Researcher: The target is a TonB C-terminal domain-containing protein from Flavobacterium: MKKFFTFLVLLVSFAGFSQLGGEDEVYLGGEITNPKFQGGDVTNFHKYVREHFDMSKLEKPGKMVATFTVSETGTIENLRLTEFIGPTSAQEFIKIIKAAPKWEPAKKAGKPYAIKITLPLVFQKG

The starting design is a 65-residue minibinder: MNVFEELLSKASGGKKKKLEILFQQFESLYEELEEAKEKGASEEELEYLNQKMIYLINIYAAVIQ

Backbone model:
């Protein structure tokens, strides 16, 4: 009995206690279907933002970077900028993103799953 | 930066007026940054001003949600 118990402990050690939790976390994390915007991937959202952006509000050429969460219902939450060009362009960028139609949310194991998006866009004049 | 929270607490009226004040502060800081660039301010000073601007615009974004 004690020798058999010791053998079982070693088998659990080889399999790794974290394998039960780690494997679940890895599989759940690795099996996420990306969110969709208007039937396409994030590049459709890049196009949407560029098409709606009023270029007269762009102070200069440059890069803006937003991060936001696509919620389980496809709404945009927790919008933040990590890079911006200027006040008017940043306001326009934020306005367009918040006004966007709902996304098709990401899915994890077939169920809606909230996921964070990083959206870098380069703006050129003319 | 608690400056934003103080400004919002002092602002009377609705959310729209608070957002307007925030945006005016952001615009003023942007003008300060552009003036600093023209005067040849150090990279450290420019980065400090840029970080303050990032902080303000993200408070603005959070309030308009």
């Amino acid at each position: 009995m004690k020798k058999f118990f010791t053998f079982l402990v070693l088998l659990v050690s080889f399999a790794g206690f974290s394998q039960l939790g780690g494997e679940d976390e890895v599989y759940l994390g690795g099996e996420i279907t990306n969110p969709k915007f208007q039937g396409g991937d994030v590049t459709n959202f890049h196009k949407y933002v560029r098409e709606h952006f009023d270029m007269s509000k762009l102070e200069k050429p440059g890069k803006m970077v937003a991060t936001f969460t696509v919620s389980e219902t496809g709404t945009i939450e927790n919008l933040r900028l990590t890079e911006f060009i200027g006040p008017t362009s940043a306001q326009e960028f934020i306005k367009i993103i918040k006004a966007a139609p709902k996304w098709e949310p990401a899915k994890k194991a077939g169920k809606p799953y909230a996921i964070k998006i990083t959206l870098p866009l380069v703006f050129q004049k003319g | 930066m608690n400056v934003f929270e103080e400004l919002l607490s002092k602002a009377s009226g609705g959310k729209k007026k608070k957002l307007e004040i925030l945006f005016q502060q952001f615009e003023s800081l942007y003008e300060e940054l552009e003036e600093a660039k023209e005067k040849g301010a150090s990279e450290e000073e420019l980065e400090y001003l840029n970080q303050k601007m990032i902080y303000l615009i993200n408070i603005y974004a959070a309030v308009i949600q």

Where do they meet?

Modeller: The site centres on a largely nonpolar patch formed by target L81, F84, G86, P87, A90 and I94, bordered by E59, K60, R80, Q91 and K98. The binder's second helix covers the area around target P87, while its third runs from target F84 to K98. Every structure and binding outcome here is a computed prediction, not an assay result. Each design is compared with the baseline, the best so far, which is initially the starting sequence.

Researcher: What does F23S+Y30I+I54F do to the binder?

Modeller: Predicted affinity falls steeply. In the baseline, binder F23 and Y30 flank target P87, and binder I54 rests on target F84. The variant has no reliable placement, so its contacts are unknown. Losing the rings on the second helix may hurt, as may crowding on the third.

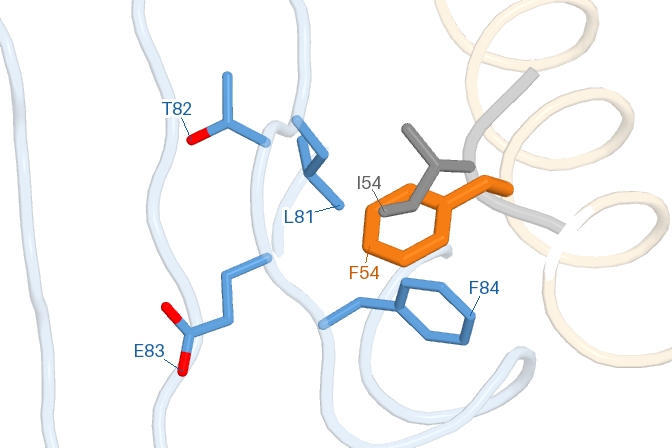
I54F beside target L81, T82, E83 and F84, with the old side chain gray, the new one orange and target residues blue. Only one of the repeated predictions is pictured each time, with dashes for its possible hydrogen bonds; the text goes by what most predictions agree on, which may be fewer bonds.

Researcher: And F23M+M53F+Q65E?

Modeller: There is a large fall in predicted affinity. Binder F23 normally lies against target P87, T88 and Q91, binder M53 against target F84, and binder Q65 against target K98. Glutamate could in principle pair with that lysine, but the complex is too uncertain to show this or to single out an edit.

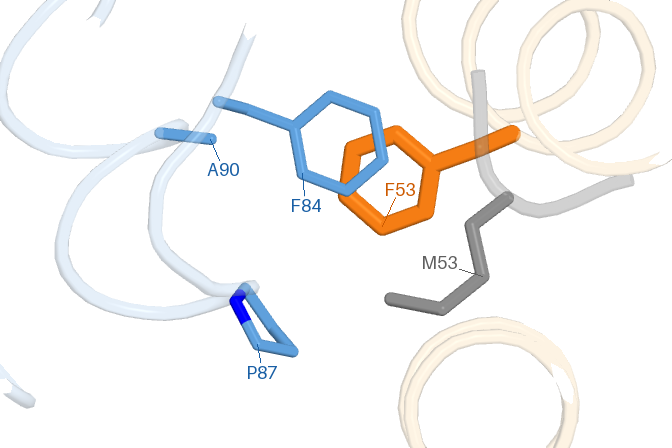
M53F with target F84, P87 and A90.

Researcher: What about E34T alone?

Modeller: Predicted affinity falls. E34, on the binder's second helix, forms a salt bridge with target K60, which a short, neutral threonine cannot do. No dependable pose emerges, but the charge pair probably matters, especially as binder K37 puts a positive charge near the same lysine.

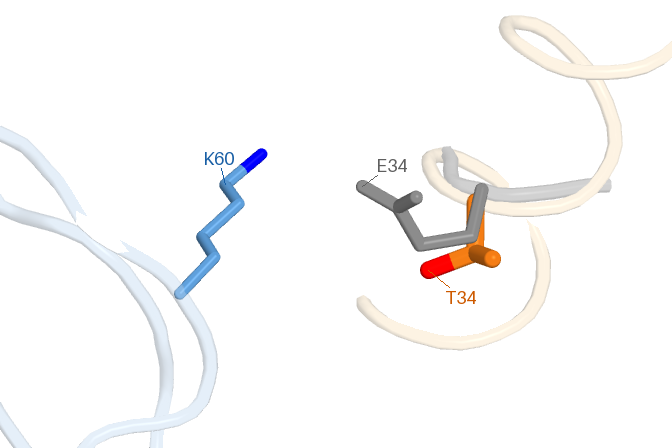
E34T and target K60, with the variant overlaid on the baseline pose.

Researcher: How does Y30W fare?

Modeller: Predicted affinity holds about level, so the baseline stays. Binder Y30 covers target G86 and P87. Tryptophan does too, while reaching target E59 and hydrogen bonding to the backbone of target I85. The loop accommodates a larger ring, but the added contacts bring no clear benefit.

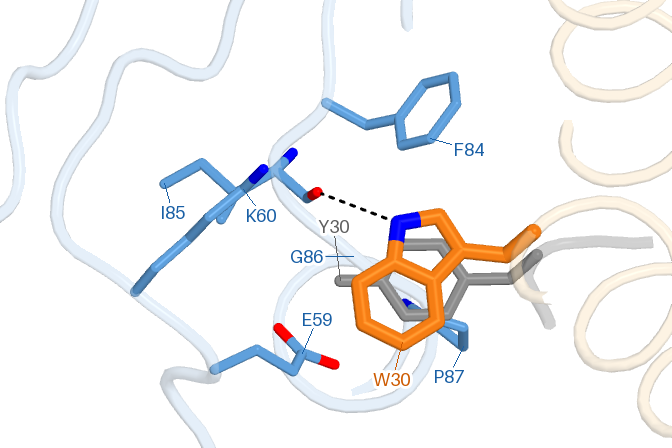
Y30W among target E59, K60, F84, I85, G86 and P87.

Researcher: What comes of Y30M+Y60E+Q65N?

Modeller: A sharp fall in predicted affinity, with no trustworthy arrangement of the chains. Besides altering binder Y30 and Q65, this removes the third helix's Y60, which hydrogen bonds to target Q91 and leans on target I94. Lost aromatic surface is a plausible cause, though the edits cannot be separated.

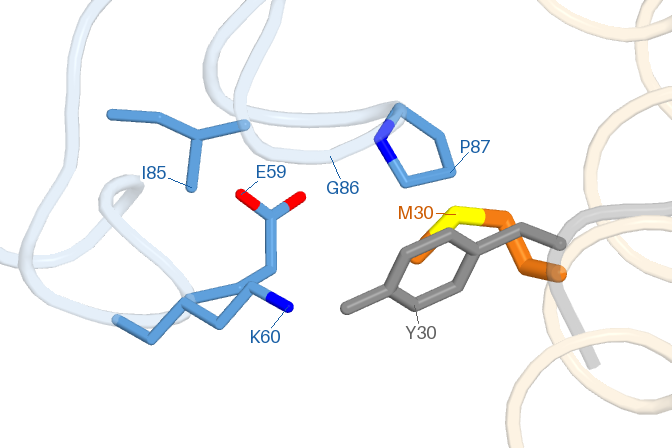
Y30M superimposed on the baseline pose, near target E59, K60, G86 and P87.

Researcher: And F23L+E27D+A61D?

Modeller: Predicted affinity falls a long way. Binder F23 and E27, both against target P87, become smaller, and binder A61, against target I94, becomes charged. Burying aspartate beside a hydrocarbon side chain would be costly, but without a credible pose that remains an inference.

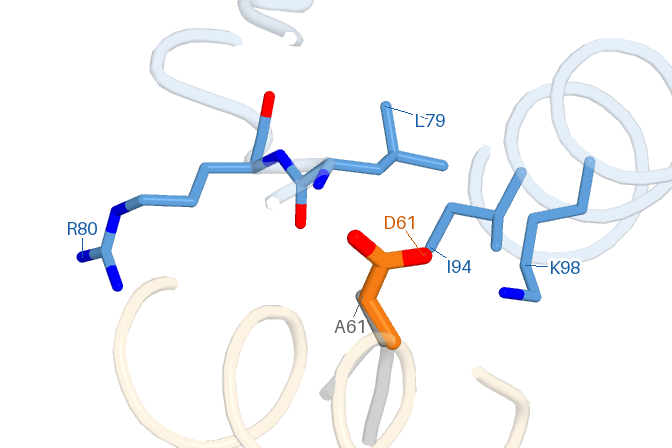
A61D placed on the baseline pose, with target L79, R80, I94 and K98.

Researcher: What happens with E27A+I57L+A61I?

Modeller: Here predicted affinity falls. Binder A27 only grazes target P87. Binder L57 keeps target L81 and A90 but trades I94 for F84, while binder I61 reaches beyond target I94 to L79, R80 and L81. Binder V3 also joins the interface, and binder Y60 stops packing against target Q91. Wider contact need not mean a better fit.

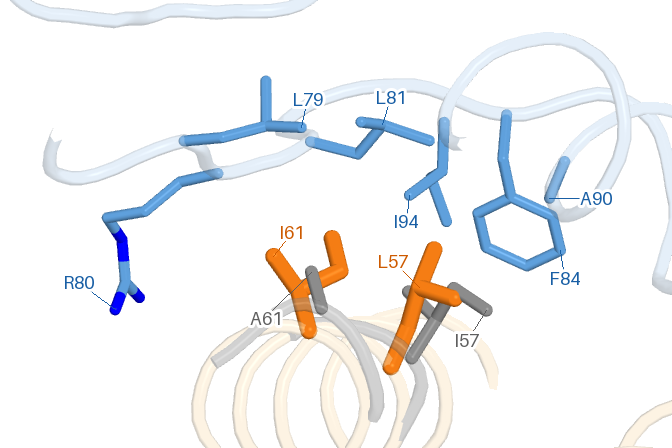
I57L+A61I with target L79, R80, L81, F84, A90 and I94.

Researcher: How about Y30H+N58V+Q65L?

Modeller: Predicted affinity falls heavily, and the binder's position becomes uncertain. Binder N58 lies against target R80 and hydrogen bonds to the backbone of target L81, a bond valine's side chain cannot make. The edits facing target P87 and K98 may also contribute.

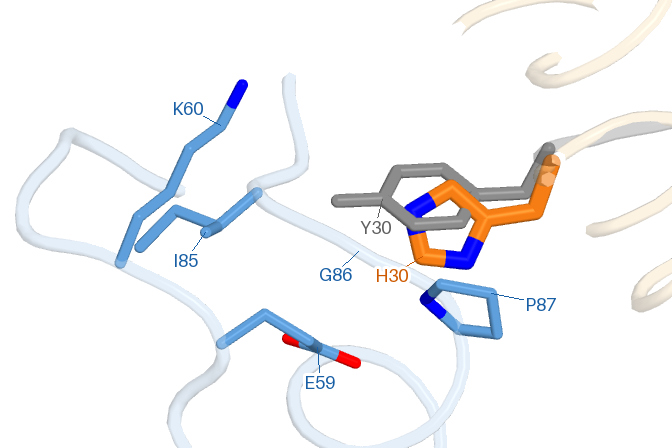
Y30H overlaid on the baseline pose, beside target E59, K60, G86 and P87.

Researcher: What does F26L do?

Modeller: Predicted affinity rises sharply, and this becomes the baseline. F26, on the binder's second helix, touches target F84 and P87, whereas leucine touches only P87. Meanwhile binder I57 gains target F84, and binder Y30 gains target E59. The smaller hydrophobic side chain may let its neighbours settle more closely onto the target.

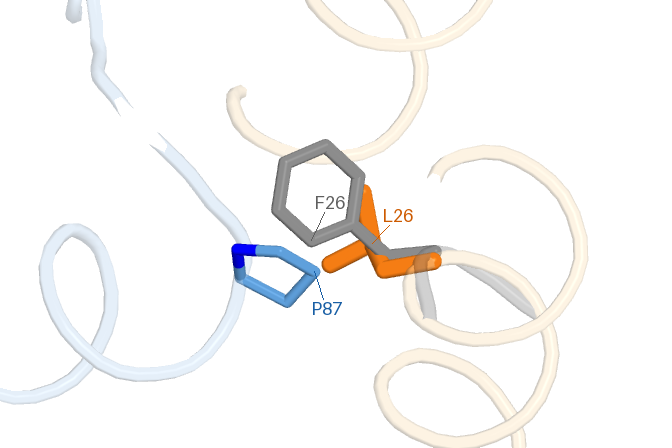
F26L and target P87, with the old binder overlaid on the new pose.

Researcher: From there, what about E32N+I54L+Y55P?

Modeller: It brings a steep fall in predicted affinity. Binder L54 extends from target F84 to L81 and T82, but binder L26 and E27 lose target P87, and binder F23 loses target T88. Binder positions 32 and 55 have no stable target contact before or after. Proline may distort the third helix, since it lacks the backbone hydrogen that helical bonding needs.

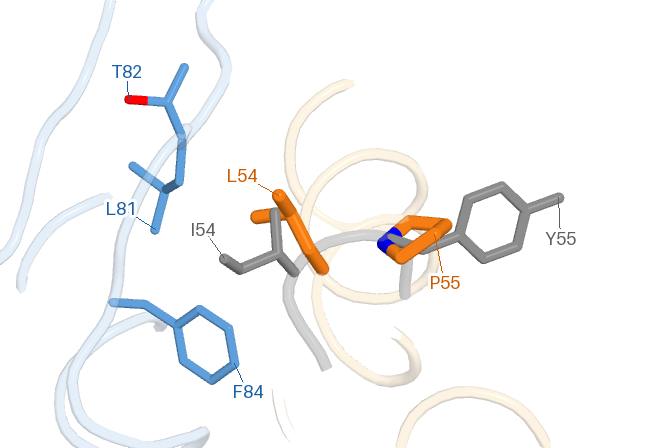
I54L+Y55P near target L81, T82 and F84, with the old binder set on the new pose.

Researcher: And Y30W+E31K+E32K?

Modeller: Predicted affinity rises, so all three edits join F26L in the baseline. Binder W30 covers target E59, G86 and P87, as the tyrosine does, and binder positions 31 and 32 remain without steady contacts. Binder N50 gains target F84, while binder L26 loses target P87 and binder I57 loses target I94. These contacts do not explain the gain. Y30W alone is neutral in the starting design, so the charge reversals or the pairing with L26 may matter.

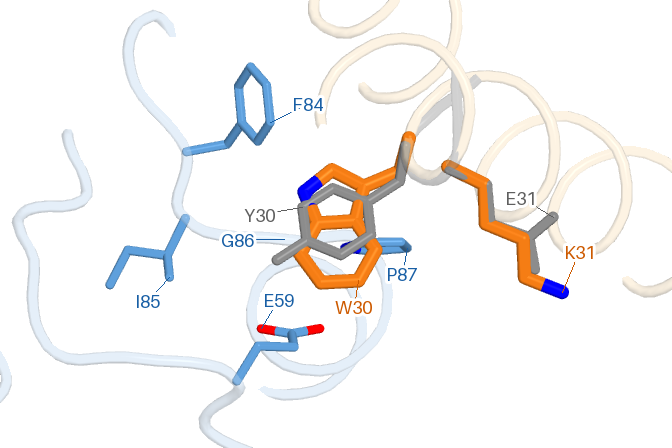
Y30W+E31K with target E59, F84, G86 and P87, the old binder superimposed on the new pose.

Researcher: What is the effect of E27D?

Modeller: A fall in predicted affinity. Binder E27 rests against target P87, which aspartate hardly reaches. The charge is the same, so side-chain length probably matters, although aspartate also suits helices less well.

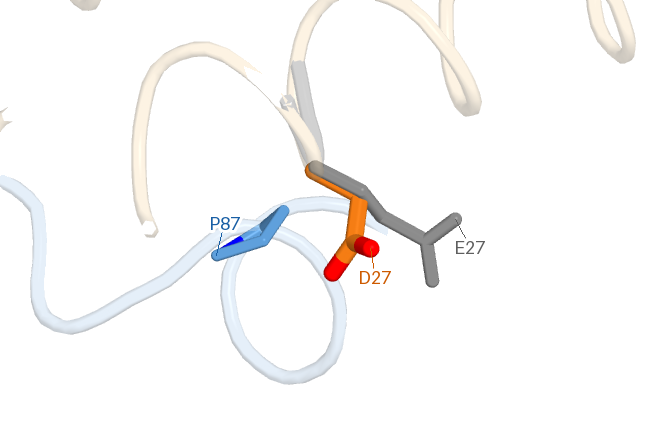
E27D beside target P87.

Researcher: How does S12P+K17G+I64A fare?

Modeller: Predicted affinity falls greatly. In this baseline, binder I64 lies against target I94, K95 and K98, and alanine holds none of them. The pose shifts, with binder N50 and I57 leaving target F84 and binder Q65 leaving target K98, despite some regained contact elsewhere. Binder positions 12 and 17 stay off the interface, but proline and glycine could disturb the fold, so I64A may not act alone.

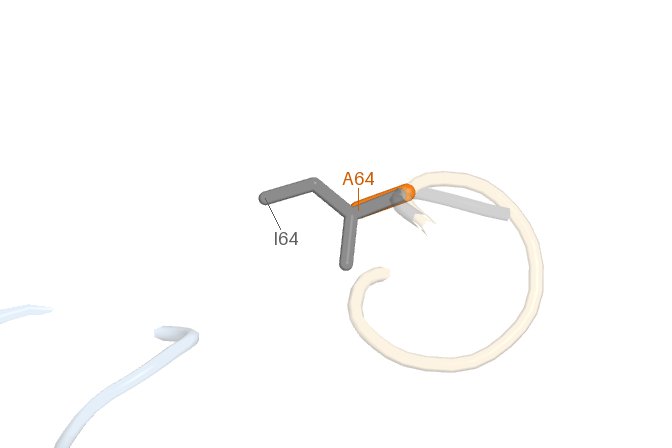
I64A with the old binder on the new pose and no target residue near enough to draw.

Researcher: What about I54T?

Modeller: Predicted affinity falls with this edit. Binder I54 sits against target F84, whereas threonine only brushes target L81 and F84. Binder I57 loses target A90, though binder W30 gains a hydrogen bond to the backbone of target I85. A smaller, polar side chain seems a poorer partner for this hydrophobic patch.

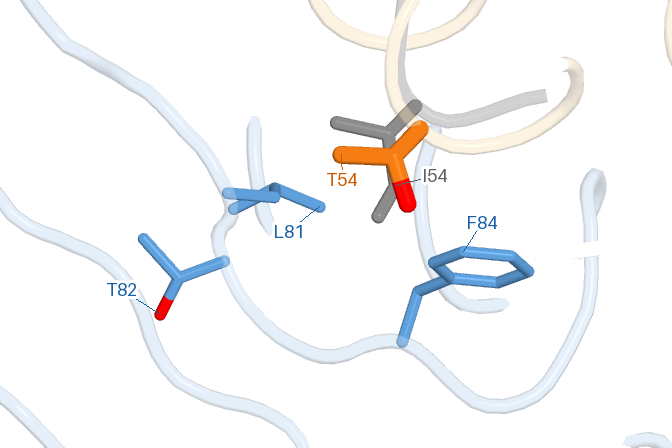
I54T with target L81, T82 and F84.

Researcher: And A11G?

Modeller: Predicted affinity is essentially unchanged, and the edit is not kept. Neither residue in this binder loop has a lasting target contact. Binder W30 gains the backbone bond to target I85 and binder I57 loses target A90, with no evident net effect.

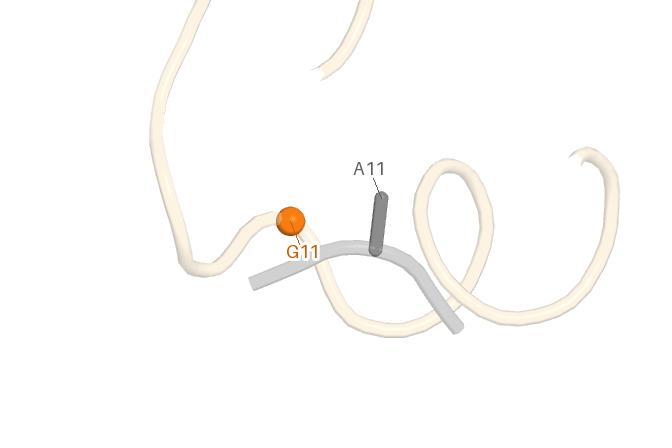
A11G with the old binder on the new pose and no target residue within drawing range.

Researcher: What does W30Y+K39R+M53L give?

Modeller: It gives a fall in predicted affinity. Binder Y30 keeps target G86 and P87 but misses E59. Binder position 53 still meets target F84, and position 39 stays out of contact. Binder L26 regains target P87, while binder I64 loses target I94. Tryptophan's reach may help in this background, but its effect is not isolated.

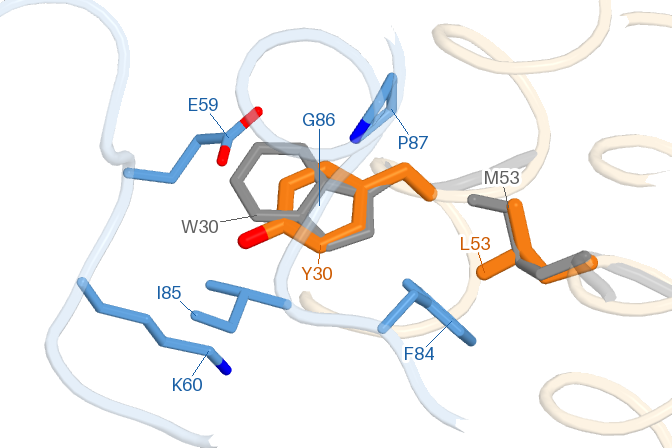
W30Y+M53L among target E59, K60, F84, G86 and P87.

Researcher: How about F23W+N58D+Y60L?

Modeller: Predicted affinity falls far below the baseline, and no convincing complex appears. The edits enlarge the ring against target P87, T88 and Q91, replace the amide bonded to target L81, and remove the tyrosine bonded to target Q91. Crowding or lost hydrogen bonds could each be responsible.

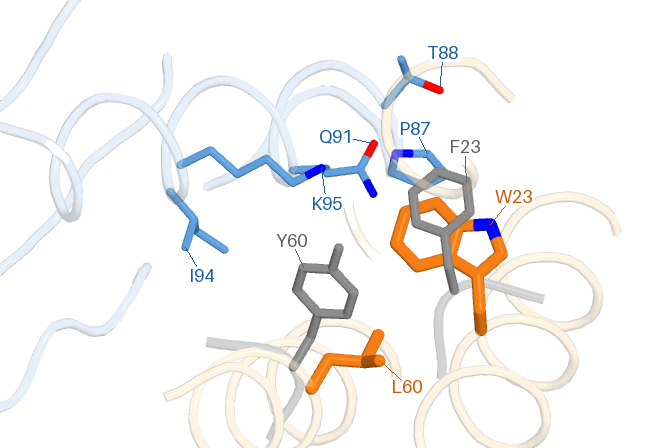
F23W+Y60L overlaid on the baseline pose, with target P87, T88, Q91, I94 and K95.

Researcher: And L33E?

Modeller: There is little change in predicted affinity, so the baseline stands. L33, on the binder's second helix, only skims target F84. Glutamate forms a salt bridge with target R80, but in a different pose, so the bridge is not simply added to the existing interface.

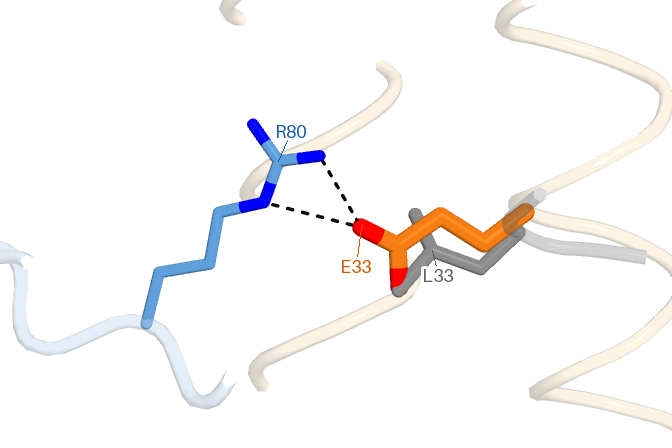
L33E and target R80, with the old binder placed on the new pose.

Researcher: Which design is best overall?

Modeller: F26L+Y30W+E31K+E32K, whose predicted affinity is far above the start and whose interface is modelled with confidence. Its sequence is: MNVFEELLSKASGGKKKKLEILFQQLESLWKKLEEAKEKGASEEELEYLNQKMIYLINIYAAVIQ

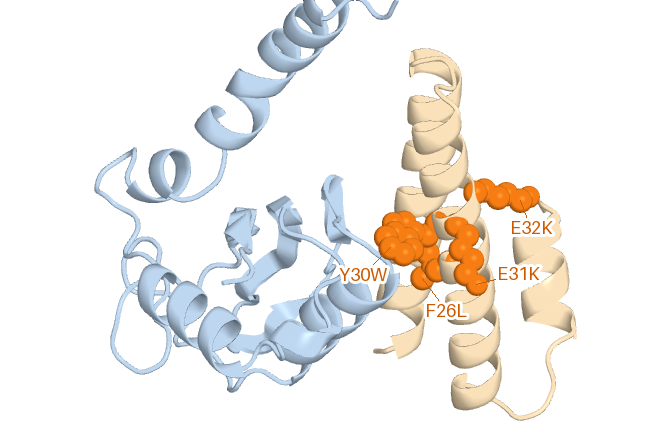
The whole final complex, with the target pale blue, the binder pale orange and side chains that differ from the start as orange spheres.

Researcher: What does this target want from a binder?

Modeller: The predictions favor well-fitted nonpolar cover around target F84 and P87. On the binder's second helix, that means F23, a large aromatic at 30, glutamate's length at 27, and E34 to pair with target K60. Leucine in place of phenylalanine at binder position 26 is the only gain traced to a single edit. Binder K31 and K32 accompany a gain without steadily touching the target.

On the third helix, the favored design sets hydrophobic M53, I54 and I57 against target F84, and small A61 and larger I64 against target I94. Binder N58 and Y60 supply hydrogen bonds to target L81 and Q91. Of these binder positions, only 54 is edited alone, so the other preferences are less certain.

The predictions argue against shortening binder E27 or putting threonine at 34 or 54. More tentatively, they disfavor stripping the rings from binder positions 23, 30 and 60, placing a charge against target I94, and introducing proline or glycine within the helices.